Researcher: An aspartate in a loop of the target, an endonuclease from Thermoplasmata, sits amid hydrogen bonds from a nanobody's CDR2. Both chains are numbered sequentially, without an antibody scheme.

The target is: MKGTYILLMFLNLDKSIRIGKLGDMQFRNGWYVYIGSALNSLEGRIKRHLRSEKNHHWHIDFFSDHAKIKNVFFKEGTVKEECNVAHSFLESFDMVPNFGCSDCSCKSHLYVGEKTSFESIIENLQFEEFLQ

The starting nanobody is: QVQLVESGGGLVQPRGSLRLSCAASGFSLSTATMSWYRQAPGKEREMVSTISRSGAVINYSDSVKGRFTISRDNAKNTVYLHMNSLKPEDTAVYYCNADTYSYEPWGQGTQVTVSS

Here is the predicted structure of the unmutated complex.
């Protein structure tokens, strides 16, 4: 099953985190949303993010060492939807510049904002919660 | 009419300090990720620092981390770069850049020269 997923994450303290080739970035404590996609398996990709030990391939791998994944949401579909979903967040929330954007025209795939505001847009976009 | 105007450059001694300002007009700074770049003679333009729209996320290049501080004052429509512990290697033209949804203006630059 392929499609788009969202990681709702919480960073409990201000942190400086080295994000691959982006270098050291300073993050304010608070709530973050990551938007990603899976070509083969949404479940497999989501379970990879939930593991505590993994190789660091993507920007999100570095960030998730420090921020706790609180909820996971998914929507079956095409991977083209990923950038459209990211665009919806860009209009309402502050972005982490250039995060997760190596091969797309999106400005970012990681956003910072209020938990309840994130939950509202996730529901409006008709994402389902991945229960785990 | 969208403009970014840098100011505050000049000649400074090593280990000195300098504050650059970048004033925006024709758009609200609150809609933009703001960055400072610099270009030394014979080198490519390089990122110095970036600050997100709300200030929640800040990035510094390794060469300036711990010495430079970026900040924004959205009420004054201005972004700042406070430079401390300046070195001759910091000599460059410094450019302000805004990344809005649909427009990415650049300033004309301000020269910073750190003499030995």
């Amino acid at each position: 099953m392929k499609g788009t997923y969202i990681l709702l994450m919480f960073l409990n303290l201000d942190k400086s985190i080295r994000i691959g080739k982006l270098g050291d970035m300073q993050f304010r404590n608070g709530w973050y949303v990551y938007i990603g996609s899976a070509l083969n398996s949404l479940e497999g990709r989501i379970k990879r993010h939930l593991r505590s030990e993994k190789n660091h391939h993507w920007h999100i791998d570095f960030f998730s060492d420090h921020a706790k994944i609180k909820n996971v949401f998914f929507k079956e579909g095409t991977v083209k939807e990923e950038c459209n979903v990211a665009h919806s967040f860009l209009e309402s929330f502050d972005m982490v510049p250039n995060f997760g954007c190596s091969d797309c025209s999106c400005k970012s795939h990681l956003y910072v904002g209020e938990k309840t505001s994130f939950e509202s847009i996730i529901e409006n976009l008709q994402f389902e919660e991945f229960l785990q | 009419q969208v403009q970014l105007v840098e100011s505050g450059g000049g000649l400074v001694q090593p280990r000195g300090s300098l504050r650059l300002s970048c004033a925006a007009s024709g758009f609200s700074l609150s809609t933009a990720t703001m960055s400072w770049y610099r270009q030394a003679p014979g080198k490519e333009r390089e990122m110095v620092s970036t600050i997100s729209r709300s200030g929640a996320v800040i990035n510094y290049s390794d060469s300036v981390k711990g010495r430079f501080t970026i900040s924004r004052d959205n009420a004054k429509n201005t972004v700042y770069l406070h430079m401390n512990s300046l070195k001759p290697e910091d000599t460059a033209v410094y450019y302000c850049n805004a990344d809005t949804y649909s427009y990415e203006p650049w300033g004309q630059g301000t020269q910073v020269t750190v003499s030995s």

Modeller: That aspartate is the target's Asp94. Every structure and binding verdict here is computed, not measured. Each round changes the incumbent, the best design so far, and is compared with it.

Researcher: Does Arg53→Val with Ser54→Tyr, both in CDR2, improve binding?

Modeller: No, predicted binding declines sharply, and no reliable pose emerges. In the incumbent, Arg53 hydrogen-bonds to the backbone of the target's Leu90 and Phe93, while Ser54 bonds to its Asp94 and Arg28. Valine has no side-chain donor and tyrosine may be too bulky, so either could be responsible.

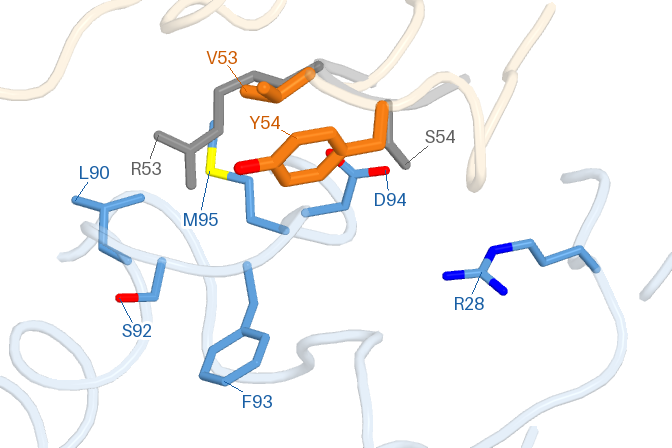
Arg53→Val and Ser54→Tyr near the target's Arg28, Leu90, Phe93 and Asp94, with old side chains gray, new ones orange and target residues blue. Throughout, dashed lines are the polar contacts of just the one model drawn; only those that persist from model to model count as bonds in the text.

Researcher: Which binds more strongly, the incumbent or Thr100→Val with Tyr101→Asn in CDR3?

Modeller: Neither; they look equivalent in the prediction. Tyr101 lies against the target's His87 and Leu90, hydrogen-bonding to the histidine; Asn101 instead makes a backbone hydrogen bond to its Lys107. Position 100 loses a faint touch on that lysine, and the binder's Glu104 loses its salt bridge to it. This edge seems adaptable, but a tie leaves the incumbent in place.

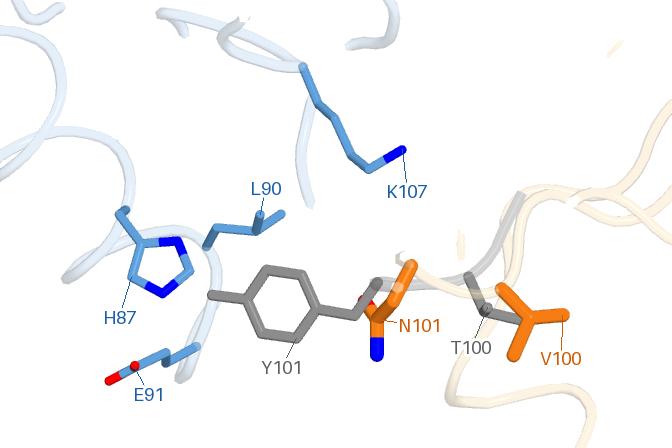
Thr100→Val and Tyr101→Asn near the target's His87, Leu90 and Lys107.

Researcher: How does Ala56→Asp in CDR2, with Asp99→Ser in CDR3, change affinity?

Modeller: It probably lowers it greatly, with no dependable complex predicted. Ala56 pairs backbones with the target's Arg28 and nestles against that residue and Val112. A carboxylate may be hard to bury there, but Ser99 also gives up Asp99's salt bridge to the target's Lys107.

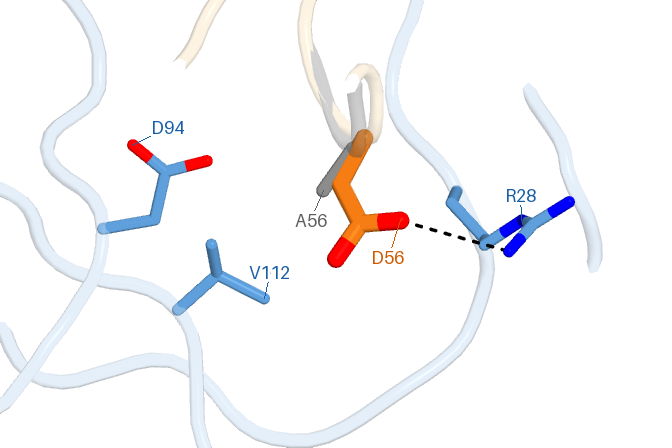
Ala56→Asp near the target's Arg28, Asp94 and Val112.

Researcher: Is Tyr101→Trp with Ser102→Lys bad news for binding?

Modeller: Neither good nor bad, by the prediction, so the incumbent stays. Trp101 loses tyrosine's contact with the target's His87 and only grazes Leu90 and Lys107. Position 102 makes no lasting contact either way, while the binder's Thr33 picks up the target's Met95. The larger ring brings no evident benefit.

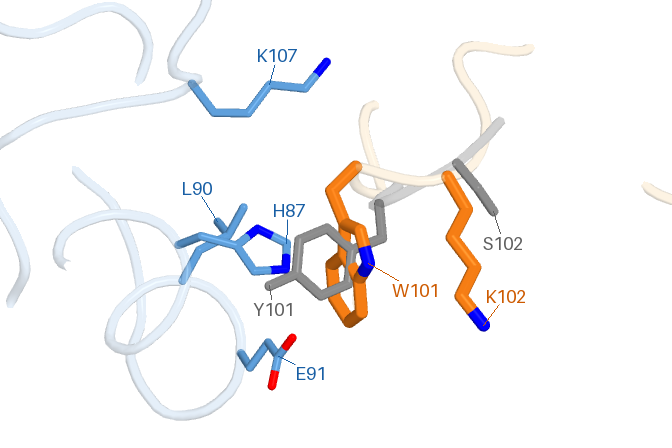
Tyr101→Trp and Ser102→Lys near the target's His87, Leu90 and Lys107.

Researcher: Does Ala56→Val with Asp99→Leu hold the target more firmly?

Modeller: No, far less firmly in the model, which finds no trustworthy pose. Valine is nonpolar like alanine, so if position 56 is at fault, crowding against the target's Arg28 and Val112 is a plausible cause. However, Leu99 also removes the salt bridge to the target's Lys107.

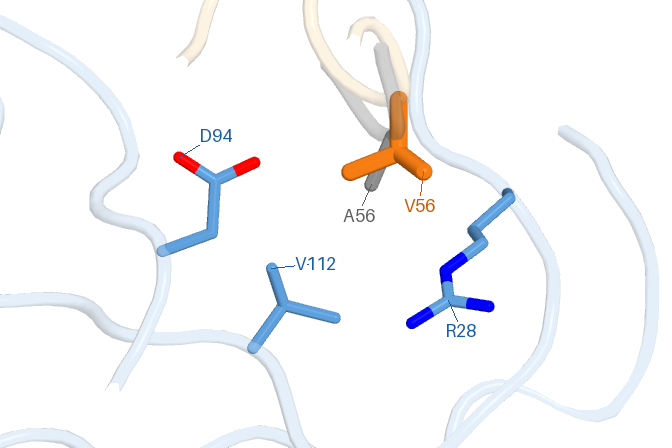
Ala56→Val near the target's Arg28, Asp94 and Val112.

Researcher: With Thr33→Ile in CDR1 and Asp99→Glu, is binding tightened or loosened?

Modeller: Loosened, by the look of the prediction. Ile33 keeps threonine's contact with the target's Pro97 and adds Met95, while Glu99 retains the salt bridge to its Lys107. These contacts don't explain the decline.

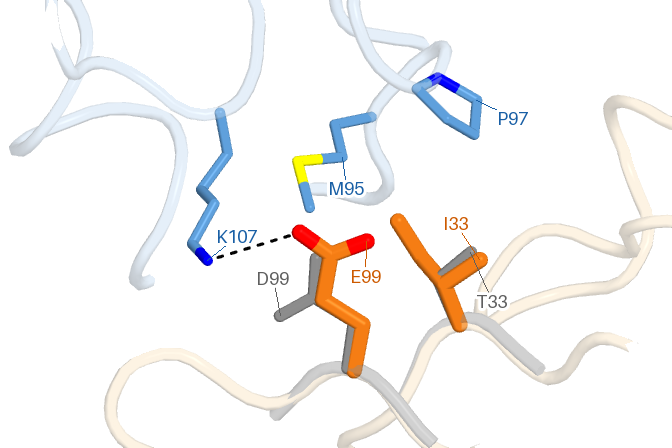
Thr33→Ile and Asp99→Glu beside the target's Met95, Pro97 and Lys107.

Researcher: Does binding improve with Gly55→Pro and Val57→Thr in CDR2?

Modeller: No, it is predicted to fall steeply, and the pose becomes uncertain. Gly55's backbone hydrogen-bonds to the target's Arg28, and proline could distort that backbone. Val57 rests on the target's Phe27 and Val96, a greasy surface less suited to threonine's hydroxyl. Either change could do the damage.

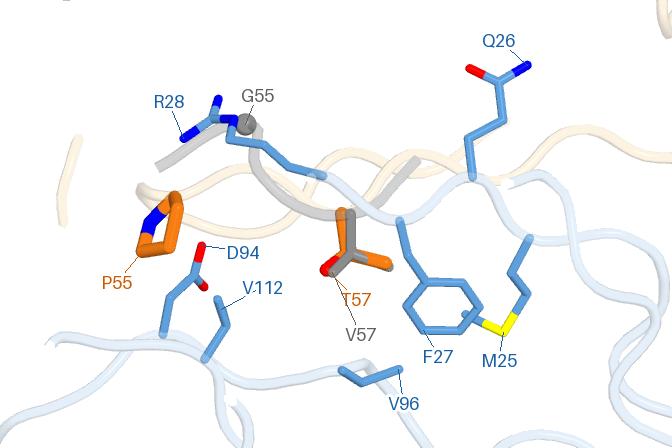
Gly55→Pro and Val57→Thr, laid onto the incumbent's pose, near the target's Phe27, Arg28 and Val96.

Researcher: How does Gly55→Gln with Tyr101→Asn rank against the incumbent?

Modeller: The incumbent is predicted to bind more strongly. Gln55 loses glycine's backbone bond to the target's Arg28 and merely brushes Asp94. Asn101 keeps contact with the target's Leu90 but not His87, and the binder's Thr33 gains Met95. Since Asn101 featured in an earlier tie, suspicion falls on losing glycine, which allows backbone shapes other residues resist.

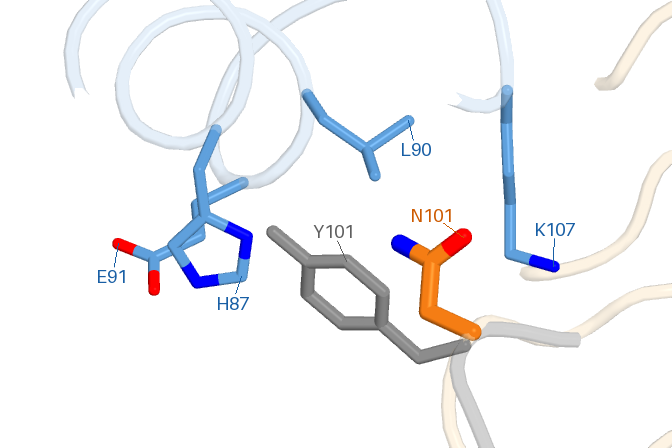
Tyr101→Asn near the target's His87, Leu90 and Lys107.

Researcher: What does Ser52→Tyr in CDR2, with Thr100→Asp, do to affinity?

Modeller: It probably lowers it a great deal; no convincing pose is predicted. Ser52's small hydroxyl bonds to the target's Asp94, where a tyrosine ring may not fit. Thr100 only skims the target's Lys107, making position 52 the likelier cause, though a new charge at 100 could contribute.

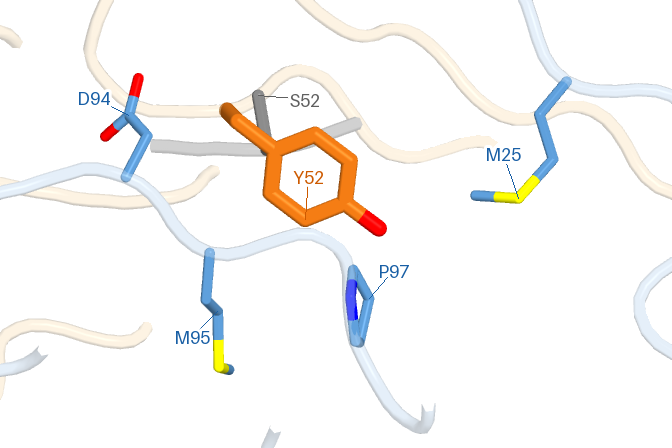
Ser52→Tyr near the target's Met25, Asp94, Met95 and Pro97.

Researcher: Is Ile58→Ser in CDR2, with Asp99→Glu, bad news?

Modeller: Yes, it's bad news for predicted binding. Ser58 keeps the backbone pairing with the target's Gln26, Glu99 still bridges to Lys107, and the binder's Tyr101 even gains a hydrogen bond to the target's Leu90 backbone. The contacts offer no explanation. Both designs with Glu99 decline, hinting that its extra length is unhelpful, though it never appears alone.

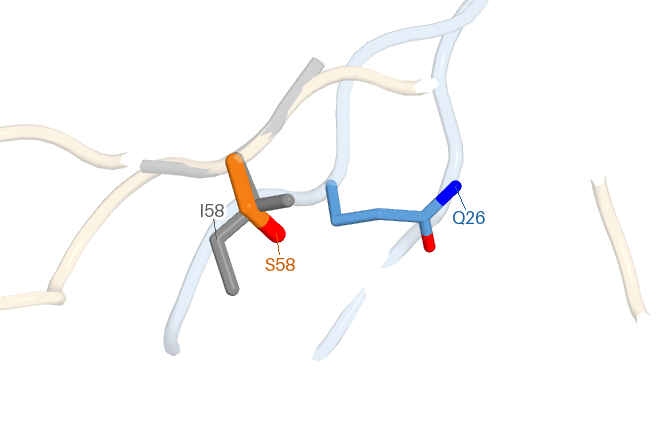
Ile58→Ser beside the target's Gln26.

Researcher: Does Ser54→Thr with Tyr101→Trp leave the target more firmly bound?

Modeller: No, about as firmly in the model, and the incumbent stays. Thr54 preserves serine's hydrogen bonds to the target's Asp94 and Arg28, so there seems to be room for a methyl group. Trp101 lies against the target's His87 and Leu90, without tyrosine's hydrogen bond.

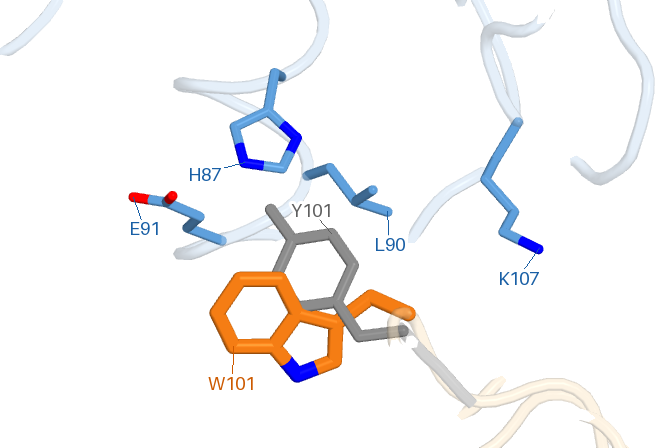
Tyr101→Trp near the target's His87, Leu90 and Lys107.

Researcher: Do Thr33→Val and Ala56→Glu tighten binding or loosen it?

Modeller: They are predicted to loosen it severely, leaving no credible pose. Valine is close in shape to the threonine that meets the target's Pro97, whereas glutamate is far larger than the alanine against its Arg28 and Val112. Every replacement of Ala56 has accompanied a collapse, here with Asp99 intact, which suggests too little room at 56.

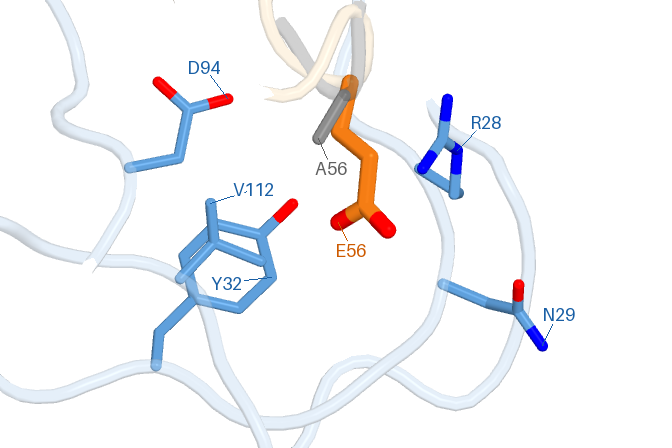
Ala56→Glu, laid onto the incumbent's pose, near the target's Arg28, Tyr32 and Val112.

Researcher: Does Ser54→Thr with Tyr101→Leu improve binding?

Modeller: Yes, predicted binding improves, and both changes enter the incumbent. Thr54 again keeps the bonds to the target's Asp94 and Arg28. Leu101 gives up the target's His87 but stays against Leu90. Thr54 with tryptophan only ties, so leucine seems to make the difference in this pairing, perhaps by fitting the target's leucine more neatly.

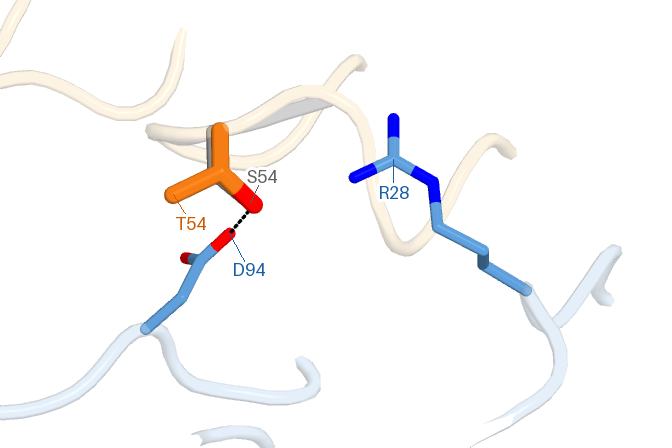
Ser54→Thr beside the target's Arg28 and Asp94.

Researcher: Which is stronger, this incumbent or Thr33→Val with Glu104→Ser in CDR3?

Modeller: The variant appears stronger in the prediction and becomes the incumbent. Val33 meets the target's Met95 as well as Pro97, a nonpolar patch that plausibly suits a methyl in place of a hydroxyl. Ser104 gives up the salt bridge to the target's Lys107 and makes no stable contact. Ile33 reaches the same patch in a weaker design, so credit is uncertain, but Val33's success here further implicates Glu56 in the earlier collapse.

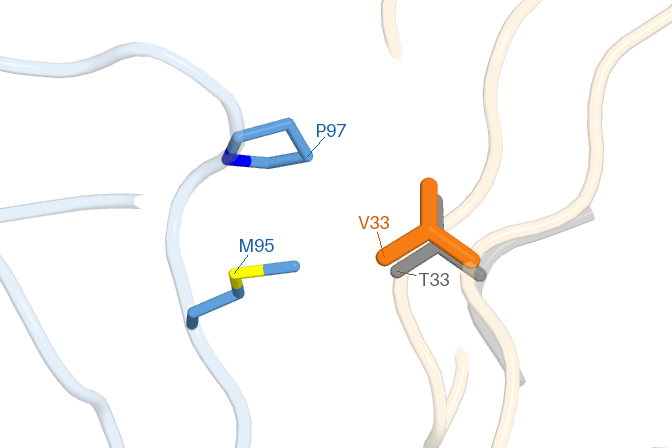
Thr33→Val beside the target's Met95 and Pro97.

Researcher: How does Asn59→Leu in CDR2, with Tyr103→Asn in CDR3, change affinity?

Modeller: It probably raises it, according to the model, and both changes are kept. Leu59 trades asparagine's hydrogen bond to the target's Leu22 backbone for glancing contact with Leu22, Asp24 and Met25. Position 103 has no persistent contact before or after. The contacts don't account for the gain.

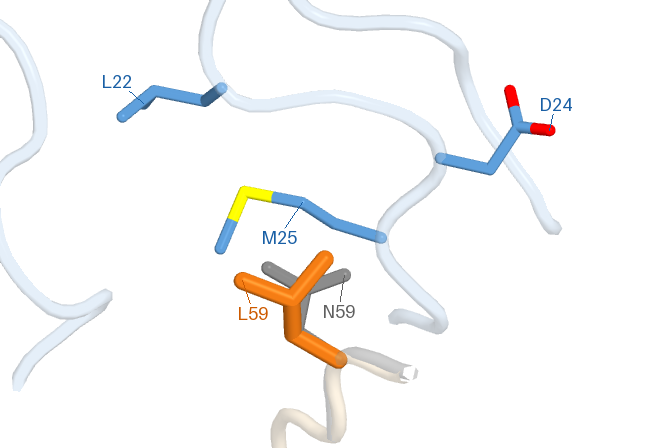
Asn59→Leu near the target's Leu22, Asp24 and Met25.

Researcher: Which design is best overall?

Modeller: The one carrying Thr33→Val, Ser54→Thr, Asn59→Leu, Tyr101→Leu, Tyr103→Asn and Glu104→Ser. Its modelled interface is confident, and it is predicted to bind far better than the start.

Its sequence is: QVQLVESGGGLVQPRGSLRLSCAASGFSLSTAVMSWYRQAPGKEREMVSTISRTGAVILYSDSVKGRFTISRDNAKNTVYLHMNSLKPEDTAVYYCNADTLSNSPWGQGTQVTVSS

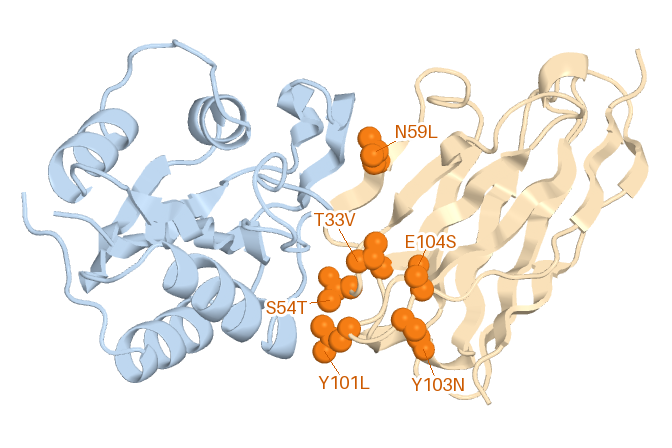
The whole final complex, with the target pale blue, the binder pale orange and side chains that differ from the start as orange spheres.

Researcher: What does this target want from a binder?

Modeller: The predictions favor a closely fitted CDR2. Small hydroxyl residues, Ser52 and serine or threonine at 54, bond to the target's Asp94, while Arg53 reaches its Leu90 and Phe93 backbone. Gly55, Ala56 and Ile58 make backbone bonds with the target's Arg28 and Gln26, and Val57 covers its Phe27 and Val96.

Around that core, they favor modest nonpolar side chains: Val33 on the target's Met95 and Pro97, and Leu101 on its Leu90. The binder's Asp99 and framework Lys65 keep salt bridges to the target's Lys107 and Asp24, while the bridge from 104 seems dispensable.

Changes always come in pairs, so individual blame is inferred. Still, the predictions argue against aromatic bulk at 52 or 54, replacing Arg53, Gly55 or Asp99, polar substitutes at 57 or 58, and anything larger than alanine at 56.